# Designing an antibody Fv against a TfoX N-terminal domain-containing protein

The binder covered a mostly helical surface of its target, a TfoX N-terminal domain-containing protein from Pseudomonadota. One helix presented several lysines, an arginine and an aspartate. A hydrophobic patch lay on one side of it, and a second helix and its adjoining loop lay on the other.

Target sequence: MPYDEKLAARIRALLSDVKDVSERKMMGGVCFMVQDRMCCSASGKGGMLVRVGPDAQRLASSEPHVTPMQMGARTMKDFVRVTAEGYRTDAALKKWIKRGLDFVAAMPSKPPARKRASAKAAPKRVPMAR

Starting Fv: VH: QVQLQQSGTELVMPGASVKMSCKASGYTFTNYAMHWVKQRPGQGLEWIGSIYSRFNLISHNEKFKGKATLTVDESSSTAYMQLSSLTSEDSAVYFCSRQSVAFFSFDYWGQGTSVTVSS VL: DIVLTQSPAILSVSPGERVSFSCRASQNIYKYLHWYQQRTNESPRLIIKYFKLLESGIPSRFSGSGSGTDFTLSINSVESEDIADYYCQQSHSEPYTFGGGTKLELK

This is the structural model for those sequences.
Amino acid sequence: MPYDEKLAARIRALLSDVKDVSERKMMGGVCFMVQDRMCCSASGKGGMLVRVGPDAQRLASSEPHVTPMQMGARTMKDFVRVTAEGYRTDAALKKWIKRGLDFVAAMPSKPPARKRASAKAAPKRVPMAR
Amino acid sequence: QVQLQQSGTELVMPGASVKMSCKASGYTFTNYAMHWVKQRPGQGLEWIGSIYSRFNLISHNEKFKGKATLTVDESSSTAYMQLSSLTSEDSAVYFCSRQSVAFFSFDYWGQGTSVTVSS
Amino acid sequence: DIVLTQSPAILSVSPGERVSFSCRASQNIYKYLHWYQQRTNESPRLIIKYFKLLESGIPSRFSGSGSGTDFTLSINSVESEDIADYYCQQSHSEPYTFGGGTKLELK
């Protein structure tokens, strides 16, 4: 399923001054990575995916044009799907992008790499993206 | 304890510029956008703009574009606002405030910086 | 710009009374409406975010409701410490805007 290329171009324009942005093609869509963390995407399954976190996902899913992201029977707790009407205006799209940026900033720091000098410990678990 | 400590009262001449500061403590400065809000005596609140240093993202109310310049010093956890070409319309209390996660409310506020533009 | 209209301009009540503050938006802002309290000579203080979420440390006598264009802040039993100006603020679209405020007074 092709993703909405106009949406992808709009997201790219709004992120043009944001530090450390990259794009990755995934599952027929384009994921926008900010500082190596998924922020949002032009989904190959329609609409826009936004990473908002589990608390905001429950609250935002009651808004019009917004549903929880599903992968098969599984609800992806961090994500919402926004339909085209939900990001139609630039103001609405900017808001959704900023919601994704807020979650990226709130994510736990990755554990520091352990030095091998005089002490060795098991690596800490890396925070999971959803 | 999240705290936003703003710089002191400014008495300035028309046409001058003023630069005020907002020093943040008690949280990771770069992970939250900082907002600036104007309040004229006996009047309500007016949003000036924001700076989100982690993402190098700056937004302005169009009304204040060219009037207000927003910057940060990440090493000192301090946000700055410079007002240029001051007029009596710029006499106000100016607040910095921290953006909450997700919903863009302002969860912590500085004590305000009073600016008086004398004629 | 989204205009927020607060009414009434002044609420005068006796301690223990229930009061409601109205905020009406000029266009649909969904649930992106927040409420602030400002006592005389103080900074604004967030009390309700995202139309109904009570901010930490705020007494449970405060509540928020509404959606779309019509929003209400309520205090179910006013106390003297609640004397302040109250402002609504929308964050649906930039520029973020505030209502004109409602002053709460005791009789």

All structures and outcomes here were computed, and none was measured. Numbering is sequential along each chain rather than by an antibody scheme. Binder residues are marked heavy or light, and all others belong to the target.

## Trial 1: heavy 55 and light 30

The binder bearing F to E at heavy position 55 and Y to E at light position 30 was predicted to fall far short of the running best, at this point the starting design. Heavy F55 had rested against target V18, V34, Q35, L101, V104 and A105, with a backbone hydrogen bond to K19, while light Y30 had leaned on target P64.

The variant could not be placed reliably. Burying a carboxylate among hydrophobic side chains is costly and may have contributed, but the two mutations were not separated.

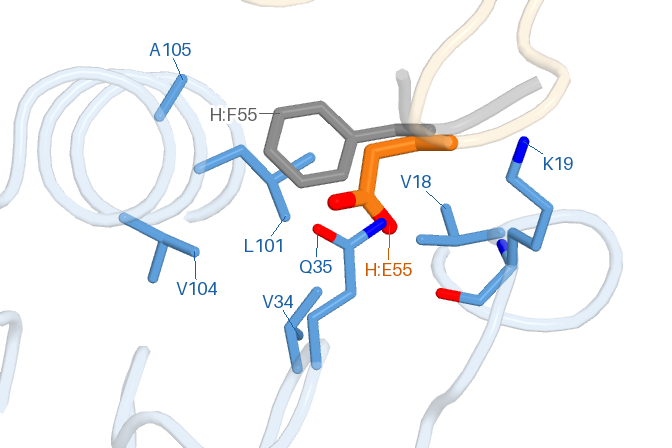
F to E at heavy position 55, overlaid on the earlier pose, with the old side chain gray, the new one orange and target residues including V18, V34 and L101 blue. In every panel, a dashed line is a polar contact in that particular model; the text goes by what most predictions agree on, which may be fewer bonds.

## Trial 2: heavy 99 and light 94

For this binder, Q to K at heavy position 99 with E to A at light position 94 severely hindered predicted binding. Heavy Q99 had hydrogen-bonded to target D102, and light E94 had formed salt bridges with target K94 and K98.

No dependable binding mode emerged. Both mutations made the binder more positive opposite a lysine-rich helix, a plausible source of the loss.

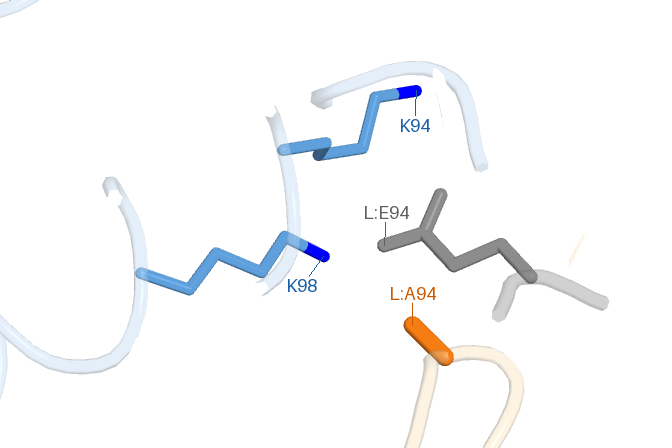
E to A at light position 94, with target K94 and K98.

## Trial 3: heavy 55 and light 32

The modelled effect of F to Y at heavy position 55 and Y to W at light position 32, judged against the running best, was a large reduction in binding. Light Y32 had hydrogen-bonded to target E63 and R99 and lain against E63 and K95.

Tryptophan is bulkier and lacks that hydroxyl, while tyrosine at heavy 55 added a hydroxyl where the ring had met the hydrophobic patch. Either could have spoiled the fit, but the new complex was too uncertain to tell.

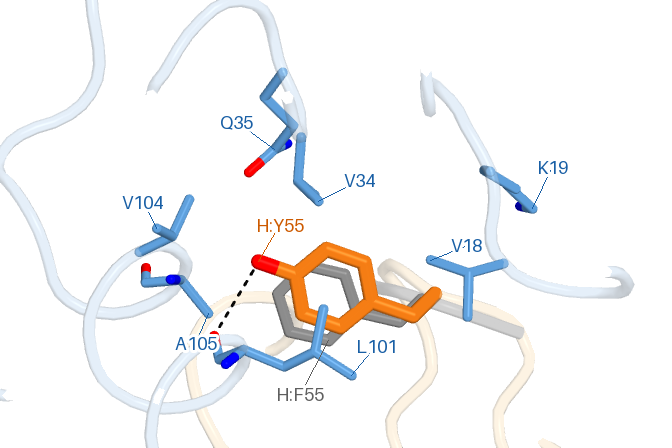
F to Y at heavy position 55, with target V18, V34, L101 and V104.

## Trial 4: heavy 55 and light 92

Changing F to K at heavy position 55 and H to K at light position 92 was likely a major setback for predicted binding. Heavy F55 had covered the hydrophobic patch, whereas light H92 had only grazed target A91 and K95.

The variant found no convincing placement. One lysine may have been costly to bury and the other repelled by target K95, though neither idea was tested alone.

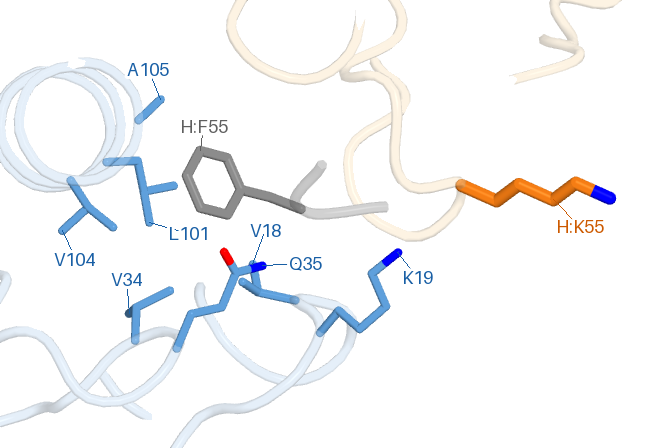
F to K at heavy position 55, overlaid on the earlier pose near target V18, K19 and L101.

## Trial 5: heavy 55 and light 31

With F to M at heavy position 55 and K to Y at light position 31, the binder was computed to underperform the running best by a wide margin. Light K31 had donated a hydrogen bond to target S62.

Methionine kept heavy 55 hydrophobic, so that property was not enough to preserve this pair's predicted binding. Without a trustworthy structure, the contacts left the loss unexplained.

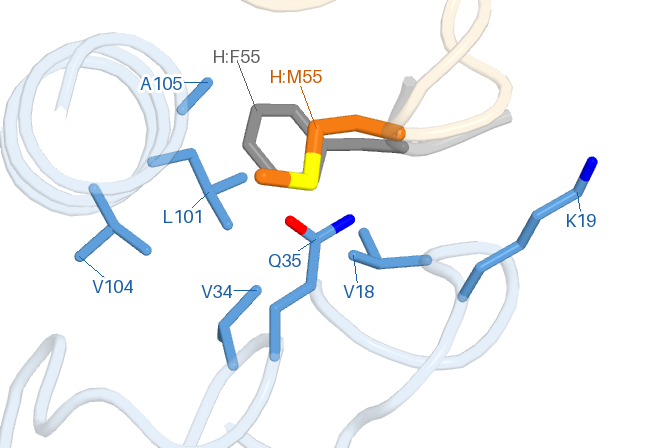
F to M at heavy position 55, with target V34, L101, V104 and A105.

## Trial 6: heavy 54 and light 50

The binder bearing R to T at heavy position 54 and Y to D at light position 50 greatly underperformed the running best in the prediction. Heavy R54 had hydrogen-bonded to target Q35 and touched A105, despite the like charge of nearby R37. Light Y50 had contacted target L59 and hydrogen-bonded to E63.

The Fv adopted a different pose, with heavy T54 just brushing target M71 and R74, and light D50 brushing R24. Shortening both side chains and bringing an acid toward target E63 may have disfavored the original site.

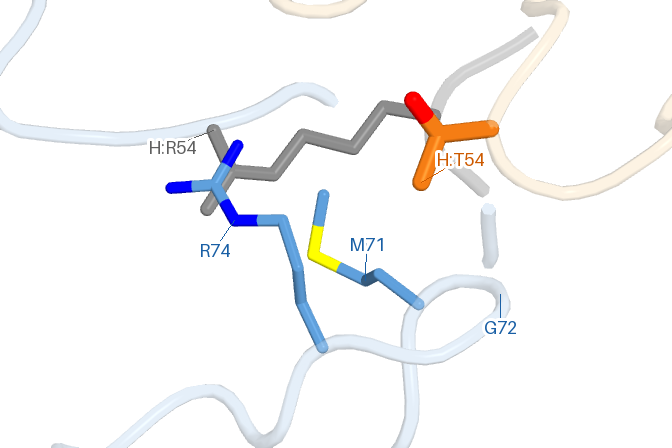
R to T at heavy position 54, with the old binder overlaid on the new pose near target M71, G72 and R74.

## Trial 7: heavy 57

On its own, L to F at heavy position 57 sharply hindered modelled binding. This CDR-H2 leucine had nestled against target K98, whose long aliphatic stem can suit a hydrophobic partner.

The variant had no well-defined pose. A reasonable inference is that the larger, rigid ring did not fit the space.

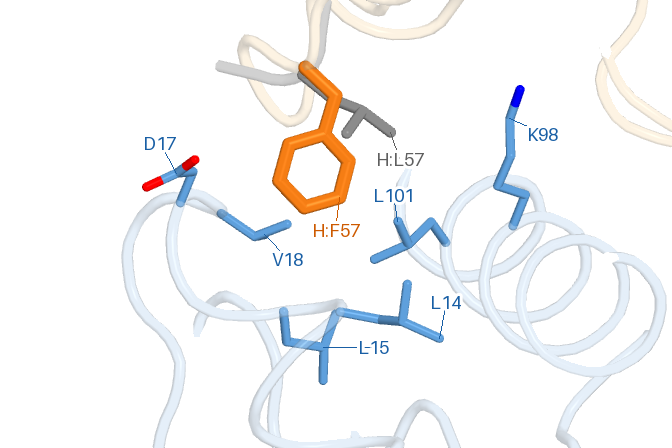
L to F at heavy position 57, overlaid on the earlier pose near target V18, K98 and L101.

## Trial 8: heavy 55 and light 50

The computed effect of F to Q at heavy position 55 and Y to D at light position 50 was a steep reduction in binding from the running best. The pair removed one aromatic ring from the patch around target V34 and L101, and another from target L59.

New contacts could not be assigned with confidence. Aspartate at light 50 had now appeared in two large losses, consistent with repulsion from target E63, but never by itself.

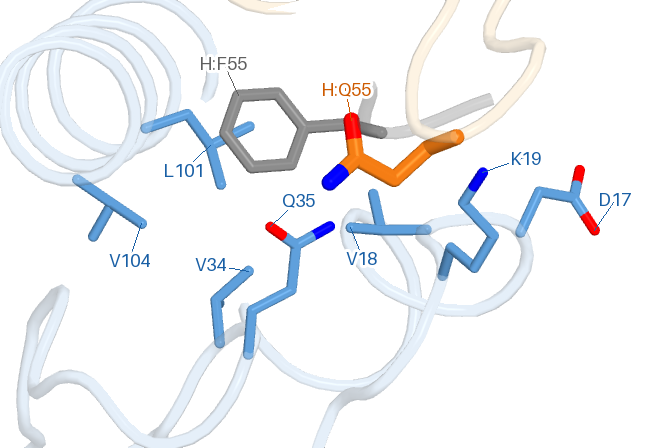
F to Q at heavy position 55, overlaid on the earlier pose near target V18, V34 and Q35.

## Trial 9: heavy 31 and light 93

Changing N to S at heavy position 31 and S to L at light position 93 was likely an improvement in predicted binding. Both original residues had scarcely reached the target. Heavy S31 now hydrogen-bonded to the backbone of target A105, and light L93 gave target A91 a hydrophobic partner.

Heavy R54 also gained hydrogen bonds to the backbone of target A105 and M107, although some contacts disappeared, including the bond from light Y50 to target E63. Either mutation could have supplied the benefit, and both entered the running best.

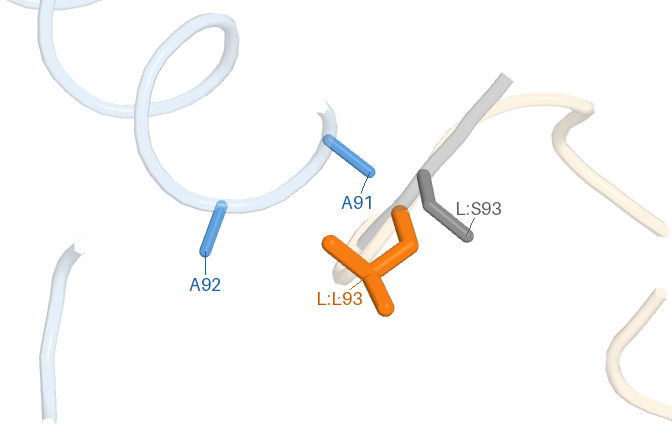
S to L at light position 93, with target A91 and A92.

## Trial 10: heavy 54

When R to K at heavy position 54 was assessed, the binder was predicted to underperform the running best. Arginine had hydrogen-bonded to target Q35 and to the backbone of V104, A105 and M107. Lysine still touched Q35 and A105, but kept only the hydrogen bond from its own backbone to Q35.

Since the charge was unchanged, the loss probably reflected the guanidinium group's ability to reach several acceptors at once. Arginine stayed.

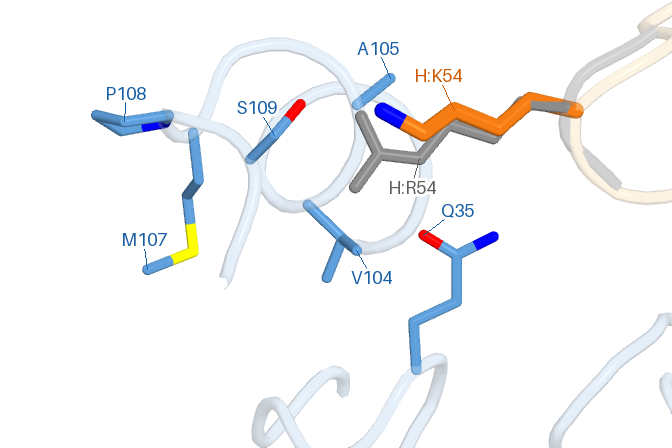
R to K at heavy position 54, with target Q35, V104, A105 and M107.

## Trial 11: light 32

The binder bearing Y to D at light position 32 fell far below the running best in computed binding. The tyrosine had both packed against and hydrogen-bonded to target E63 and R99.

No reliable complex was obtained. Aspartate presumably lacked the reach and surface to replace the ring, and it may have been repelled by target E63.

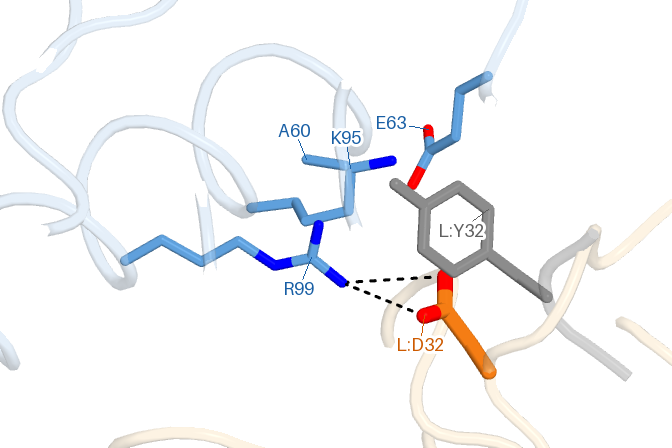
Y to D at light position 32, with target E63, K95 and R99.

## Trial 12: heavy 102

For this binder, A to P at heavy position 102 helped predicted binding. In the running best, this CDR-H3 alanine had made only glancing contact with target A56, R99 and D102. Proline settled against target A56 and L59, and heavy V101 gained contact with D102, while heavy Q99 lost its hydrogen bond there.

The ring probably added useful nonpolar surface and may have stiffened the loop. Proline was carried forward.

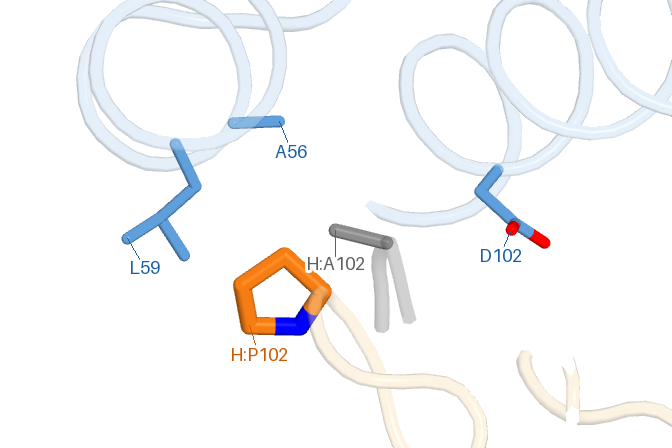
A to P at heavy position 102, with target A56, L59 and D102.

## Trial 13: heavy 103 and light 50

The expected effect of F to Y at heavy position 103 and Y to W at light position 50, judged against the running best, was an improvement in binding. Both positions lay against target L59 before and after. Light K31 gained packing with target S62, while heavy F55 lost its backbone bond to K19 and light E94 its packing with K94.

Larger aromatics may have enclosed the leucine better, though the contacts did not clearly explain the gain. Both mutations joined the running best.

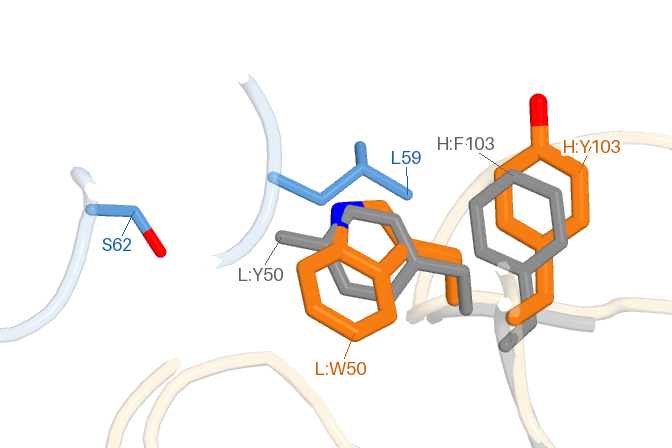
Y to W at light position 50 and F to Y at heavy position 103, with target L59 and S62.

## Trial 14: heavy 50 and heavy 54

Changing S to Q at heavy position 50 and R to L at heavy position 54 was likely a wash for predicted binding. Leucine gave up the arginine's hydrogen bonds and retained only contact with target A105, but also removed a positive charge near R37. Heavy Q50 hydrogen-bonded to target K98, which serine had hardly reached.

New bonds also linked heavy Q99 to target K98 and heavy N56 to the backbone of D17. Gains may have offset losses, and the running best was unchanged.

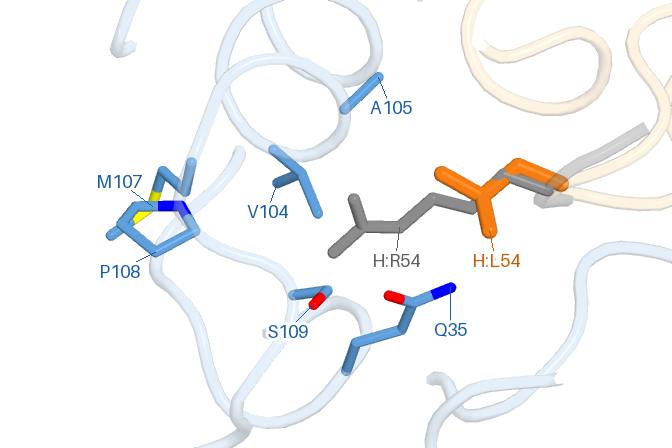
R to L at heavy position 54, with target Q35, A105 and M107.

## Trial 15: heavy 55 and heavy 104

With F to S at heavy position 55 and F to L at heavy position 104, the binder was modelled to perform like the running best. Serine surrendered the hydrophobic packing but restored the backbone bond to target K19. Leucine lay against target R99 as phenylalanine had.

New contacts from heavy S50 and Y52 to target K98, and from heavy N56 to K19, may have compensated. The ring at heavy 55 was thus dispensable in this setting, a caution against blaming the earlier paired losses on its removal alone. Neither mutation was kept.

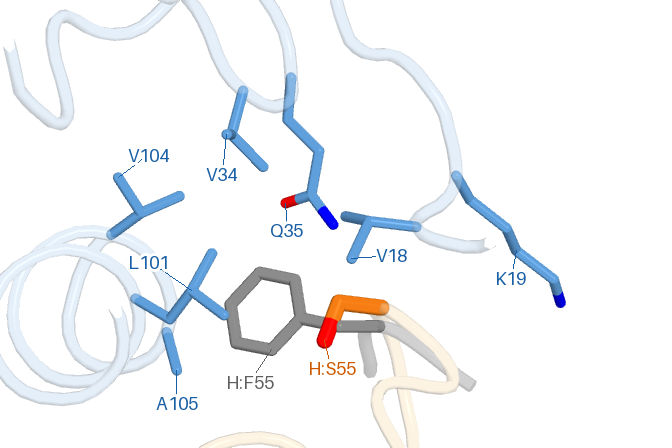
F to S at heavy position 55, with target K19, V34 and L101.

## Trial 16: heavy 104 and light 32

The binder bearing F to I at heavy position 104 and Y to T at light position 32 was predicted to underperform the running best. Heavy F104 had rested on target R99, whereas isoleucine merely skimmed D102. Light Y32 had packed against and hydrogen-bonded to target E63 and K95, whereas threonine hardly reached R99.

Heavy P102 also lost contact with target L59, and light H92 lost its bond to K95. The shorter, branched side chains probably filled this region less well, and both were dropped.

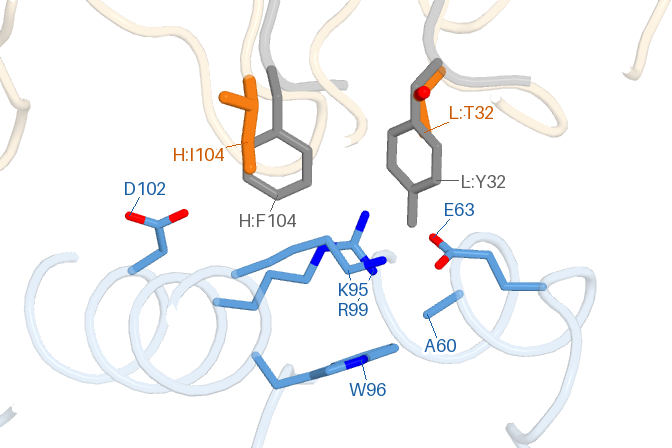
Y to T at light position 32 and F to I at heavy position 104, with target E63, K95, R99 and D102.

## Trial 17: heavy 54 and light 94

Together, R to M at heavy position 54 and E to F at light position 94 greatly hindered computed binding. Methionine touched target Q35 and A105 without the arginine's hydrogen bonds. Phenylalanine lay against target K98, but the salt bridges to K94 and K98 were gone.

Heavy L57 also lost contact with target K98, and light L93 with A92. Nonpolar packing apparently could not replace both sets of polar interactions, so the running best stood.

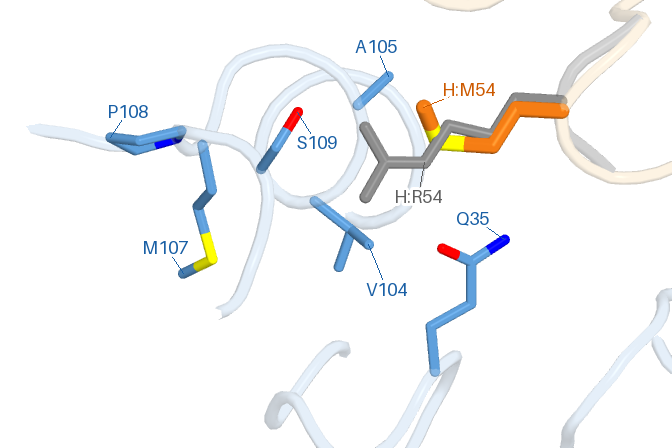
R to M at heavy position 54, with target Q35, V104, A105 and M107.

## The resulting design

The overall best came from trial 13 and was predicted to bind far better than the start. Its heavy chain carried N to S at position 31, A to P at position 102 and F to Y at position 103. Its light chain carried Y to W at position 50 and S to L at position 93.

Final Fv: VH: QVQLQQSGTELVMPGASVKMSCKASGYTFTSYAMHWVKQRPGQGLEWIGSIYSRFNLISHNEKFKGKATLTVDESSSTAYMQLSSLTSEDSAVYFCSRQSVPYFSFDYWGQGTSVTVSS VL: DIVLTQSPAILSVSPGERVSFSCRASQNIYKYLHWYQQRTNESPRLIIKWFKLLESGIPSRFSGSGSGTDFTLSINSVESEDIADYYCQQSHLEPYTFGGGTKLELK

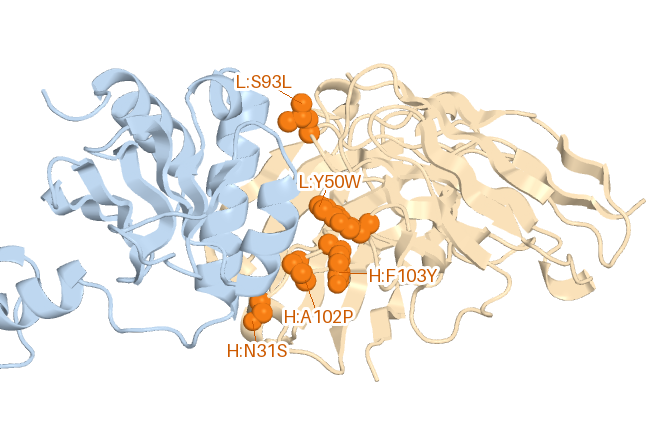
The whole final complex, with the target pale blue, the binder pale orange and side chains that differ from the start as orange spheres.

## What this target wants from a binder

The predictions favored nonpolar coverage around target A56 and L59, with proline at heavy 102 and large aromatics at heavy 103 and light 50. They also favored the pairing of serine at heavy 31, bonding to the target backbone, with leucine at light 93, over target A91 and A92. Only the proline's benefit was isolated.

Among polar contacts, they favored tyrosine at light 32 beside target E63, glutamate at light 94 facing K94 and K98, and arginine over lysine at heavy 54. Leucine at heavy 54 and serine in place of heavy F55 each broke even alongside a second mutation.

The predictions argued most directly against phenylalanine replacing leucine at heavy 57 and aspartate at light 32. Paired trials also suggested avoiding charge at heavy 55, an acid at light 50 and loss of the acid at light 94.